Interviewer: An arginine on a helix of the target, an HTH arsR-type domain-containing protein from the Terrabacteria group, is surrounded by aromatic rings and aspartates from our antibody Fv.

The target reads: MDAFAALGEPRRREILRLVSAAELSVGEIARRFEVTRPAISQHLRVLKEAGLVTERRNGTKRLYRARPETIAELRAYLEAFWDDSLRSLKGAAEQEEQQRRTRHGRRHESH

The starting antibody reads: VH: QVQLVQSGAEVKKPGASVKVSCKASGYTFTDHYIHWVRQAPGQGLEWMGYIFPKDGETKYNEKFKGKATMTSDTSASTAYMELSSLRSDDTAVYYCARGQSKPHSLGYWGQGTTVTVSS VL: DIVMTQSPSTLSASVGDRVTITCKASQSGIIFLAWYQQKPGKAPKLLISDATTLQSGVPSRFSGSGSGTEFTLTISSLQPDDFATYFCQQDKDDSITFGQGTKLEIK

A model of the two together, with the target as the first chain:
């Protein structure tokens, strides 16, 4: 399950934010959003299949928490996209400057 | 505006039962949990449990399992709590309450129903 | 069950005083913490949700702080209307418990 596809649903983003702060049961999450437990369980299954949450058993209860590794991977992906955009702009500017200097018969001297 | 209006005071003998009502208005009854909280004379607040009228799901504080039964009637927008096998230490004010924009805290309260159990 | 222990049980103070009421949890990880004010013969009134969020219509002299196991309600300048009993309340493991209460008396 693609993490971005799973986060397309606003409720799943709200759930992920909540379980990033604490480890919670289905009942606790359901009461936070005032929806039925089956509705929350379905969202958690999607989030778990996408690797965004982990499940831990505590007696008869299942507890859910955001998986920090997957959150870090998403952040790194977004940061890399941002860095790639800045690097592309820098490269275009440098290429423009080099072409301007070549037309005047000079190459850029040492940095 | 949100209102929770409870049934009137009750005086009961030991061994009897009582059913307290909580009529909700000003919102969609099935969209919110209803909690029950008791307060014995001169004592603090004690959570008894909740019902979610949308699907009838209940959760009881373990202390009140077998003592309290929570139900709702969605056609009447009313929640109920029945106390069975009353004893003198069941004498208390019983509140219904609902969350508001910050669930897990109780922003709307009924006026309370005094139940007195005496011989 | 999580036990919420309030201190002090009774607090006497004068109008204008800064007062603090403490609520200590028997377990860590509390994120849903609320404070209530109750006057004799009345239902509790919600003051603060999620430990720090002031409810609409509650005077700004009330504030909440804390996390984990220890939480504080502060009244920055006590007013006559603040004479009441105060309760903290947690909601963890789909189970609500209240503190035993703090009676605030105006000298």

How should we read what follows?

Designer: The structures and binding effects are all predictions, not laboratory measurements. That arginine is Arg31. Antibody residues are marked heavy or light and numbered sequentially along each chain; unmarked residues are the target's. Each step is compared with the baseline, the best design so far.

Interviewer: We begin with arginine in place of heavy His32, leucine in place of heavy Pro103, alanine in place of light Ile31 and aspartate in place of light Ser95. What happens?

Designer: The histidine hydrogen-bonds to Glu34, the proline rests against Arg32 and Glu34, the isoleucine meets Ala22, and the serine grazes Arg31. The variant ranks worse. Its placement is uncertain, so no single swap can be blamed.

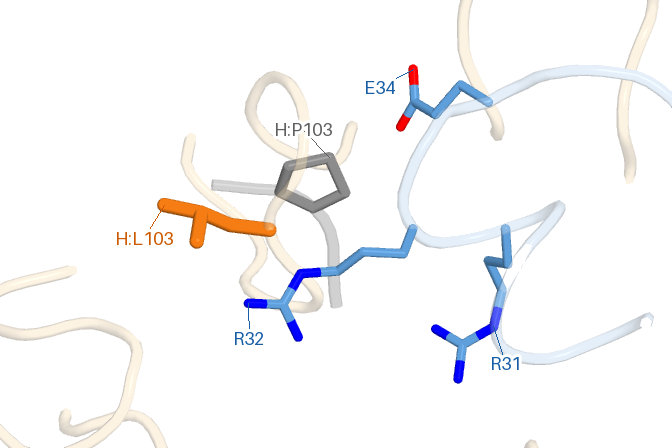
Leucine in place of heavy Pro103 near Arg31, Arg32 and Glu34, with the old side chain gray, the new orange and target residues blue. The close-ups each come from a single predicted structure, whose polar contacts are dashed; a bond that most other predictions lack is treated as absent in the text.

Interviewer: What about glycine in place of heavy Tyr33, leucine in place of heavy Tyr50, serine in place of heavy Asp55 and asparagine in place of light Ile31?

Designer: Both tyrosines flank Arg31, the first hydrogen-bonding to Glu34 and Val35, the second to Arg37. The aspartate touches Thr36, the isoleucine Ala22. This is a far poorer predicted binder, with no dependable pose. Losing both rings plausibly leaves Arg31 uncovered.

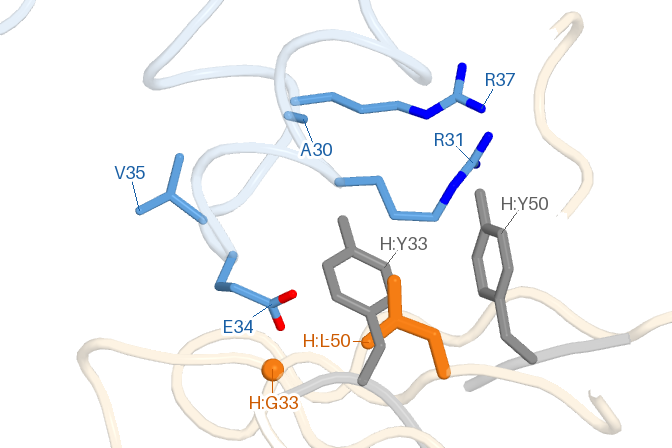
Glycine in place of heavy Tyr33 and leucine in place of heavy Tyr50, near Arg31, Glu34 and Arg37.

Interviewer: And asparagine in place of heavy Tyr50, leucine in place of light Phe32, glutamate in place of light Asp94 and valine in place of light Ile96?

Designer: The tyrosine contacts Arg31 and Arg37, and the aspartate forms salt bridges with both. The phenylalanine lies against Leu18 and Arg32, while the isoleucine brushes Arg31. These swaps are predicted to diminish binding. The geometry is unresolved, but even a longer acid could misalign those bridges.

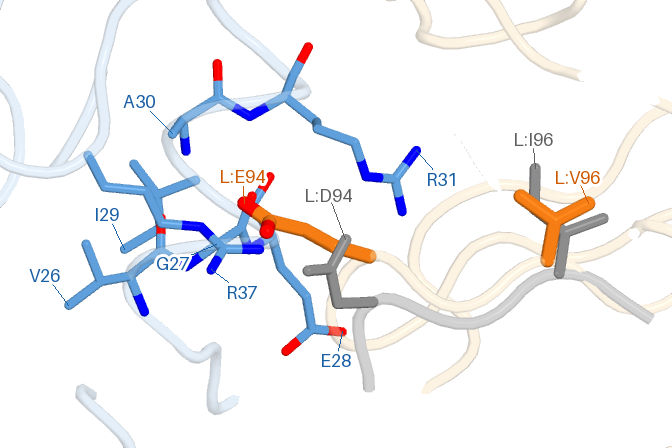
Glutamate in place of light Asp94 and valine in place of light Ile96, overlaid on the baseline pose near Arg31 and Arg37.

Interviewer: Suppose we have glutamate in place of heavy Pro103 and glutamate in place of light Asp93?

Designer: The proline contacts Arg32 and Glu34; the aspartate's backbone hydrogen-bonds to Glu28, despite their like charges. The pair ranks worse, without a trustworthy pose. Repulsion from Glu34 or Glu28 may contribute.

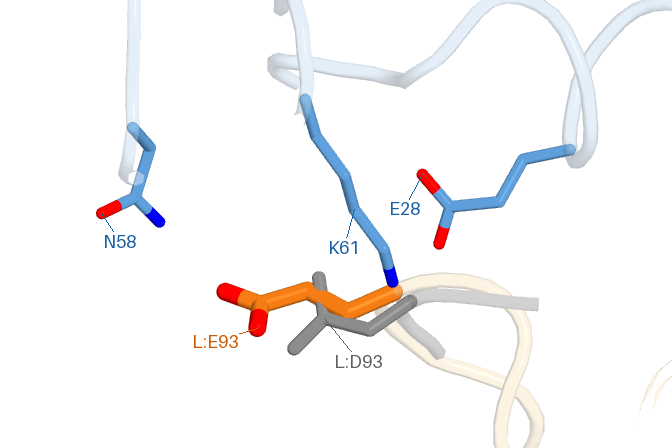
Glutamate in place of light Asp93, beside Glu28, Asn58 and Lys61.

Interviewer: How about glycine in place of heavy Phe52 and glycine in place of light Asp91?

Designer: The ring spans Glu34, Val35 and Thr36, and the acid pairs with Arg31. This step is predicted to destabilize the complex greatly. No clear arrangement emerges, probably because glycine supplies neither packing surface nor charge.

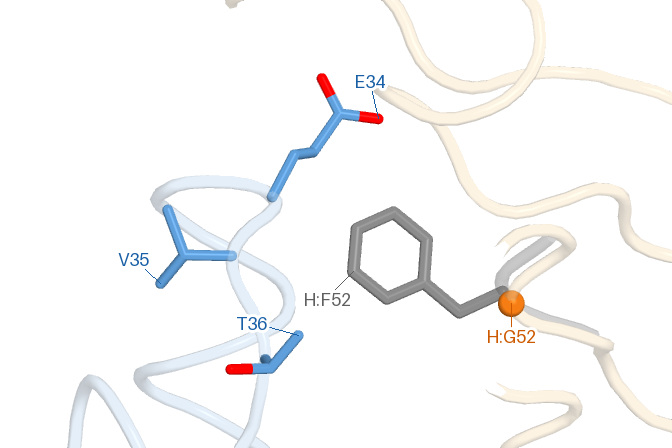
Glycine in place of heavy Phe52, overlaid on the baseline pose near Glu34, Val35 and Thr36.

Interviewer: What follows from glutamate in place of heavy Lys54 and serine in place of light Asp93?

Designer: The lysine leans on Thr36, and the aspartate sits by Glu28. The result is a much poorer predicted binder that cannot be placed reliably. Removing an acid near Glu28 sounds helpful, and the contacts do not explain the drop.

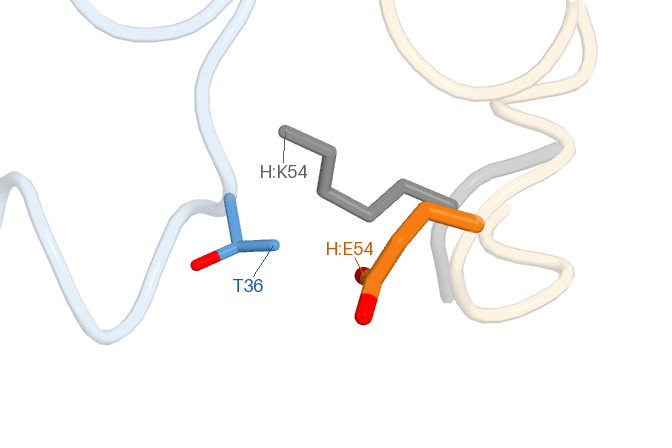
Glutamate in place of heavy Lys54, overlaid on the baseline pose beside Thr36.

Interviewer: And aspartate in place of heavy Glu57, with serine in place of heavy His104?

Designer: The glutamate forms a salt bridge with Arg37; the histidine presses against Arg31 and Arg32. Together the swaps are predicted to boost binding greatly, and both enter the baseline. The shorter acid keeps its bridge, serine only skims the two arginines, and heavy Pro103 leaves Glu34. Reduced crowding might explain the gain, though neither swap is isolated.

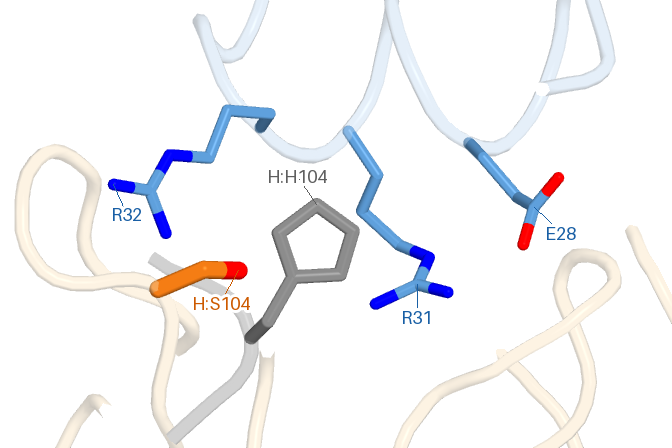
Serine in place of heavy His104, near Glu28, Arg31 and Arg32.

Interviewer: Next come leucine in place of heavy Tyr33, arginine in place of heavy Tyr50, arginine in place of heavy Thr58 and leucine in place of heavy Gly99. How do they fare?

Designer: The tyrosines flank Arg31, the threonine has no lasting contact, and the glycine just reaches Glu34. This ranks far worse, with no settled pose. Trading rings for positive charge near Arg31 and Arg37 is a likely cause.

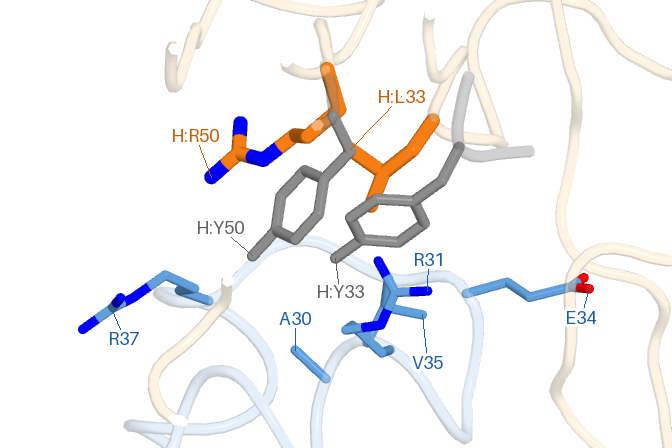
Leucine in place of heavy Tyr33 and arginine in place of heavy Tyr50, near Arg31, Glu34 and Arg37.

Interviewer: What of tyrosine in place of heavy Phe52, glycine in place of heavy Asp57, asparagine in place of heavy Ser104 and tyrosine in place of light Phe32?

Designer: In that order, the old residues cover Glu34 through Thr36, pair with Arg37, skim Arg31 and Arg32, and meet Leu18 and Arg32. The combination is predicted to be damaging. Heavy Tyr52 adds a hydrogen bond to Glu34's backbone and the asparagine nestles against Arg31 and Arg32, but losing the aspartate's salt bridge and the Leu18 contact may outweigh both.

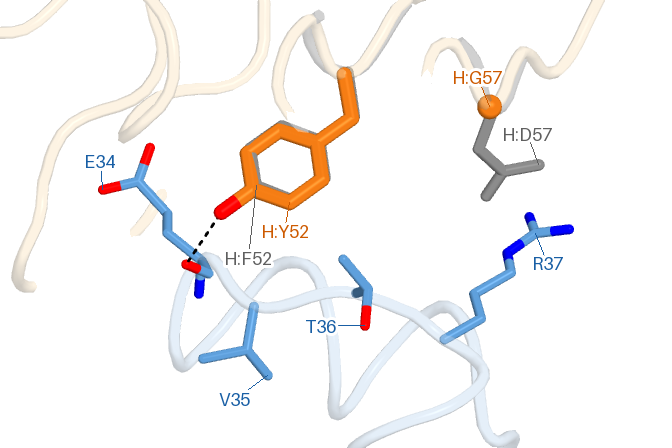
Tyrosine in place of heavy Phe52 and glycine in place of heavy Asp57, beside Glu34 through Arg37.

Interviewer: Then glutamate in place of heavy His32 and leucine in place of heavy Gly99?

Designer: The histidine hydrogen-bonds to Glu34, which the glycine grazes. These swaps are predicted to diminish binding sharply. The pose is unclear, but an acid could repel Glu34 and leucine could crowd it.

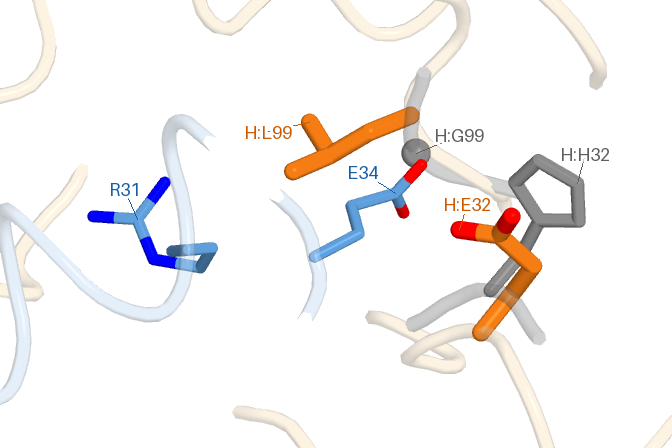
Glutamate in place of heavy His32 and leucine in place of heavy Gly99, overlaid on the baseline pose near Arg31 and Glu34.

Interviewer: What about tyrosine in place of heavy His32 and lysine in place of light Asp94?

Designer: The histidine partners Glu34, while the aspartate bridges Arg31 and Arg37. The variant ranks far worse and lacks a reliable placement. Lysine would presumably repel both arginines.

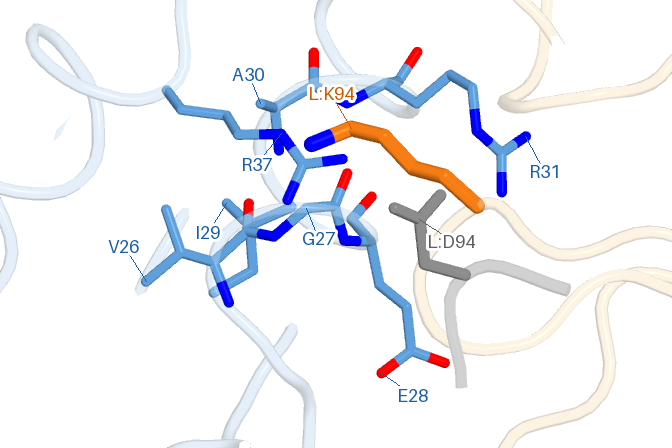
Lysine in place of light Asp94, overlaid on the baseline pose near Gly27, Arg31 and Arg37.

Interviewer: And glutamate in place of heavy Tyr50, with leucine in place of heavy Asp55?

Designer: The tyrosine engages Arg31 and Arg37, the aspartate Thr36. This step is predicted to be severely damaging, and its contacts are uncertain. Perhaps opposite charge cannot substitute for a ring against Arg31.

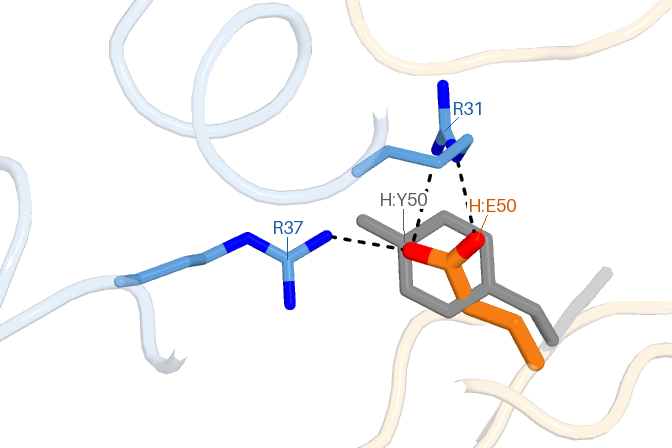
Glutamate in place of heavy Tyr50, near Arg31 and Arg37.

Interviewer: How do glutamine in place of heavy Tyr50 and glutamine in place of light Asp94 compare?

Designer: Both original residues contact Arg31 and Arg37. We get a far poorer predicted binder, with no convincing pose. Glutamine can hydrogen-bond, but the arginines probably miss the ring and the charge.

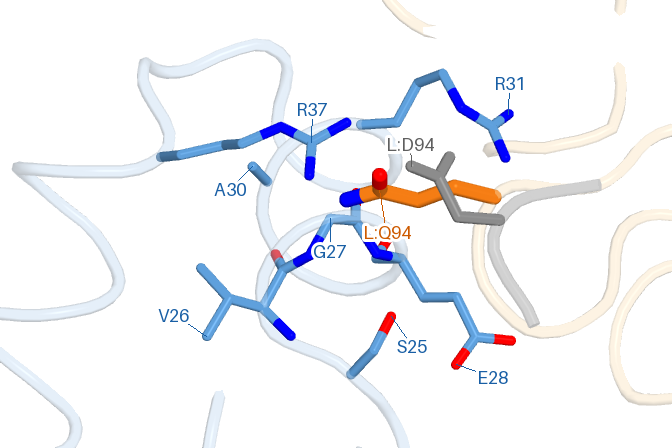
Glutamine in place of light Asp94, overlaid on the baseline pose near Glu28, Arg31 and Arg37.

Interviewer: What comes of histidine in place of light Gln55 and leucine in place of light Ile96?

Designer: The glutamine makes no consistent contact, and the isoleucine only brushes Arg31. The pair is predicted to be advantageous and joins the baseline. Neither position gains contacts, but light Asp94 adds hydrogen bonds to Ser25 and Glu28's backbone, suggesting an indirect adjustment of its loop.

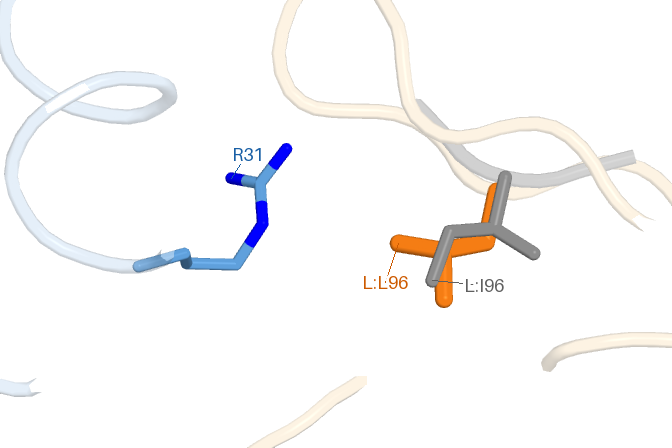
Leucine in place of light Ile96, beside Arg31.

Interviewer: And tyrosine in place of heavy Lys102, with tryptophan in place of light Asp50?

Designer: In this baseline the lysine pairs with Glu14 and rests on Phe33, while the aspartate pairs with Arg32. The swaps are predicted to destabilize the complex. Tyrosine finds no regular partner, tryptophan hardly reaches Leu18, and light Asp94 loses its new hydrogen bonds. Light Asp91 gains a bridge to Arg32, apparently too little to offset the two lost.

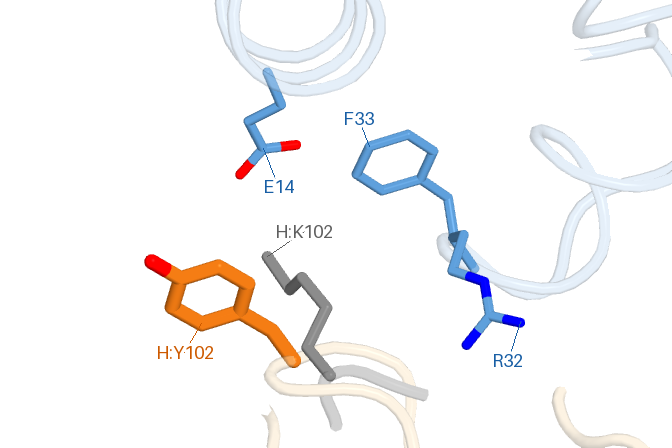
Tyrosine in place of heavy Lys102, near Glu14, Arg32 and Phe33.

Interviewer: What about arginine in place of heavy Gln100 and tyrosine in place of light Asp93?

Designer: The glutamine grazes Glu34; the aspartate's backbone hydrogen-bonds to Glu28 and Lys61. This ranks far worse. Tyrosine keeps the Glu28 bond, adds one to Asn58 and lies against Lys61 and Leu63, but light Asp94 again loses its bonds to Ser25 and Glu28. That loss, or the new positive charge brushing Arg31, may be responsible.

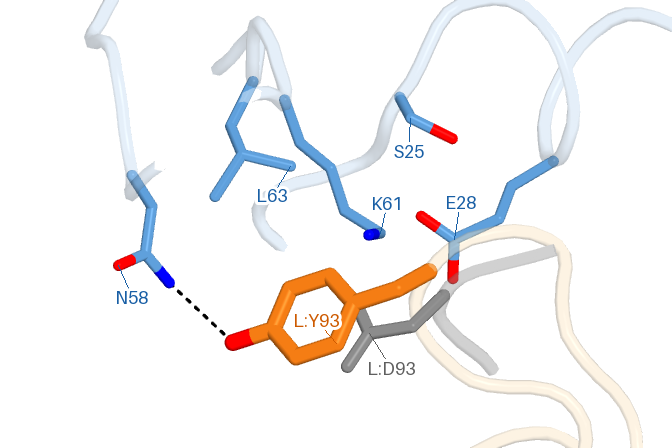
Tyrosine in place of light Asp93, near Glu28, Asn58, Lys61 and Leu63.

Interviewer: And tyrosine in place of heavy His35, tryptophan in place of heavy Tyr50, threonine in place of heavy Gly99 and isoleucine in place of light Leu96?

Designer: The histidine and leucine skim Arg31, the glycine skims Glu34, and the old tyrosine contacts Arg31 and Arg37. This is a better predicted binder and becomes the baseline. The pose shifts: heavy Tyr35 hydrogen-bonds to Arg31, and tryptophan covers that arginine but gives up the Arg37 bond. Heavy Pro103 and light Asp91 gain contacts with Arg32, while heavy Tyr33 loses its Val35 bond and heavy Phe52 leaves Thr36. A snugger enclosure for Arg31 may be the reason, though no swap earns individual credit.

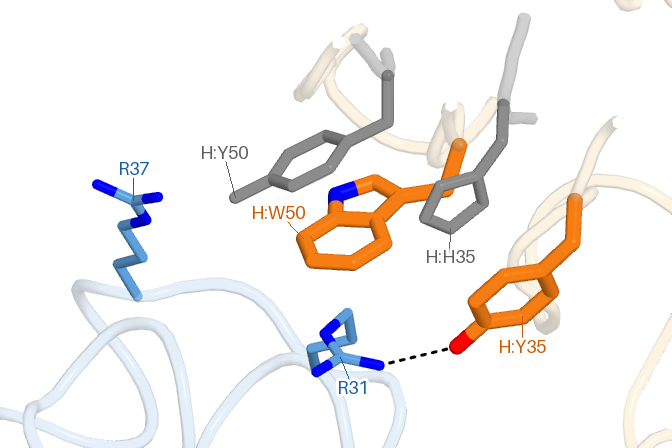
Tryptophan in place of heavy Tyr50 and tyrosine in place of heavy His35, near Arg31 and Arg37.

Interviewer: Which design is best overall?

Designer: That one, which ranks far better than the start, with moderate confidence in its predicted interface. It carries heavy Tyr35, heavy Trp50, heavy Asp57, heavy Thr99, heavy Ser104 and light His55, with light Ile96 restored.

Its sequence is: VH: QVQLVQSGAEVKKPGASVKVSCKASGYTFTDHYIYWVRQAPGQGLEWMGWIFPKDGDTKYNEKFKGKATMTSDTSASTAYMELSSLRSDDTAVYYCARTQSKPSSLGYWGQGTTVTVSS VL: DIVMTQSPSTLSASVGDRVTITCKASQSGIIFLAWYQQKPGKAPKLLISDATTLHSGVPSRFSGSGSGTEFTLTISSLQPDDFATYFCQQDKDDSITFGQGTKLEIK

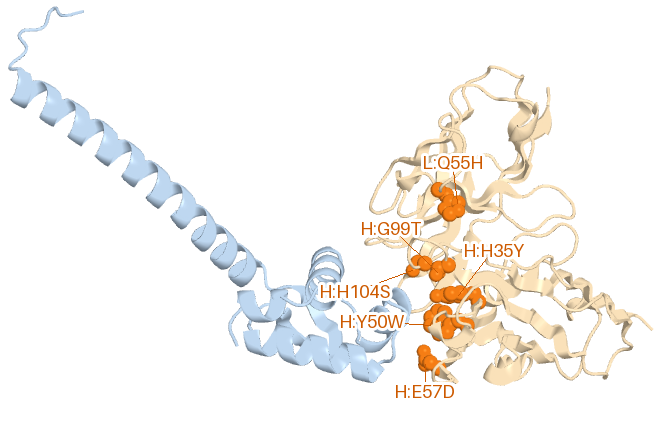
The final complex, with the target pale blue, the antibody pale orange and side chains that differ from the start as orange spheres.

Interviewer: So what does this target want from a binder?

Designer: The predictions favor rings and acids around its arginines. Heavy Tyr33, heavy Tyr35 and heavy Trp50 surround Arg31, while light Asp91 and light Asp94 balance its charge. Heavy Asp57 pairs with Arg37. Arg32 takes light Phe32, light Asp91 and a small polar partner, heavy Ser104. Glu34 suits a hydrogen-bonding partner, heavy His32, and an aromatic surface, heavy Phe52.

Because the swaps come in groups, the warnings are inferences. The predictions favor avoiding nonaromatic residues at heavy positions 33, 50 and 52, new acids beside Glu34, new positive charges beside Arg31, and replacement of the aspartates at light positions 91, 93 and 94.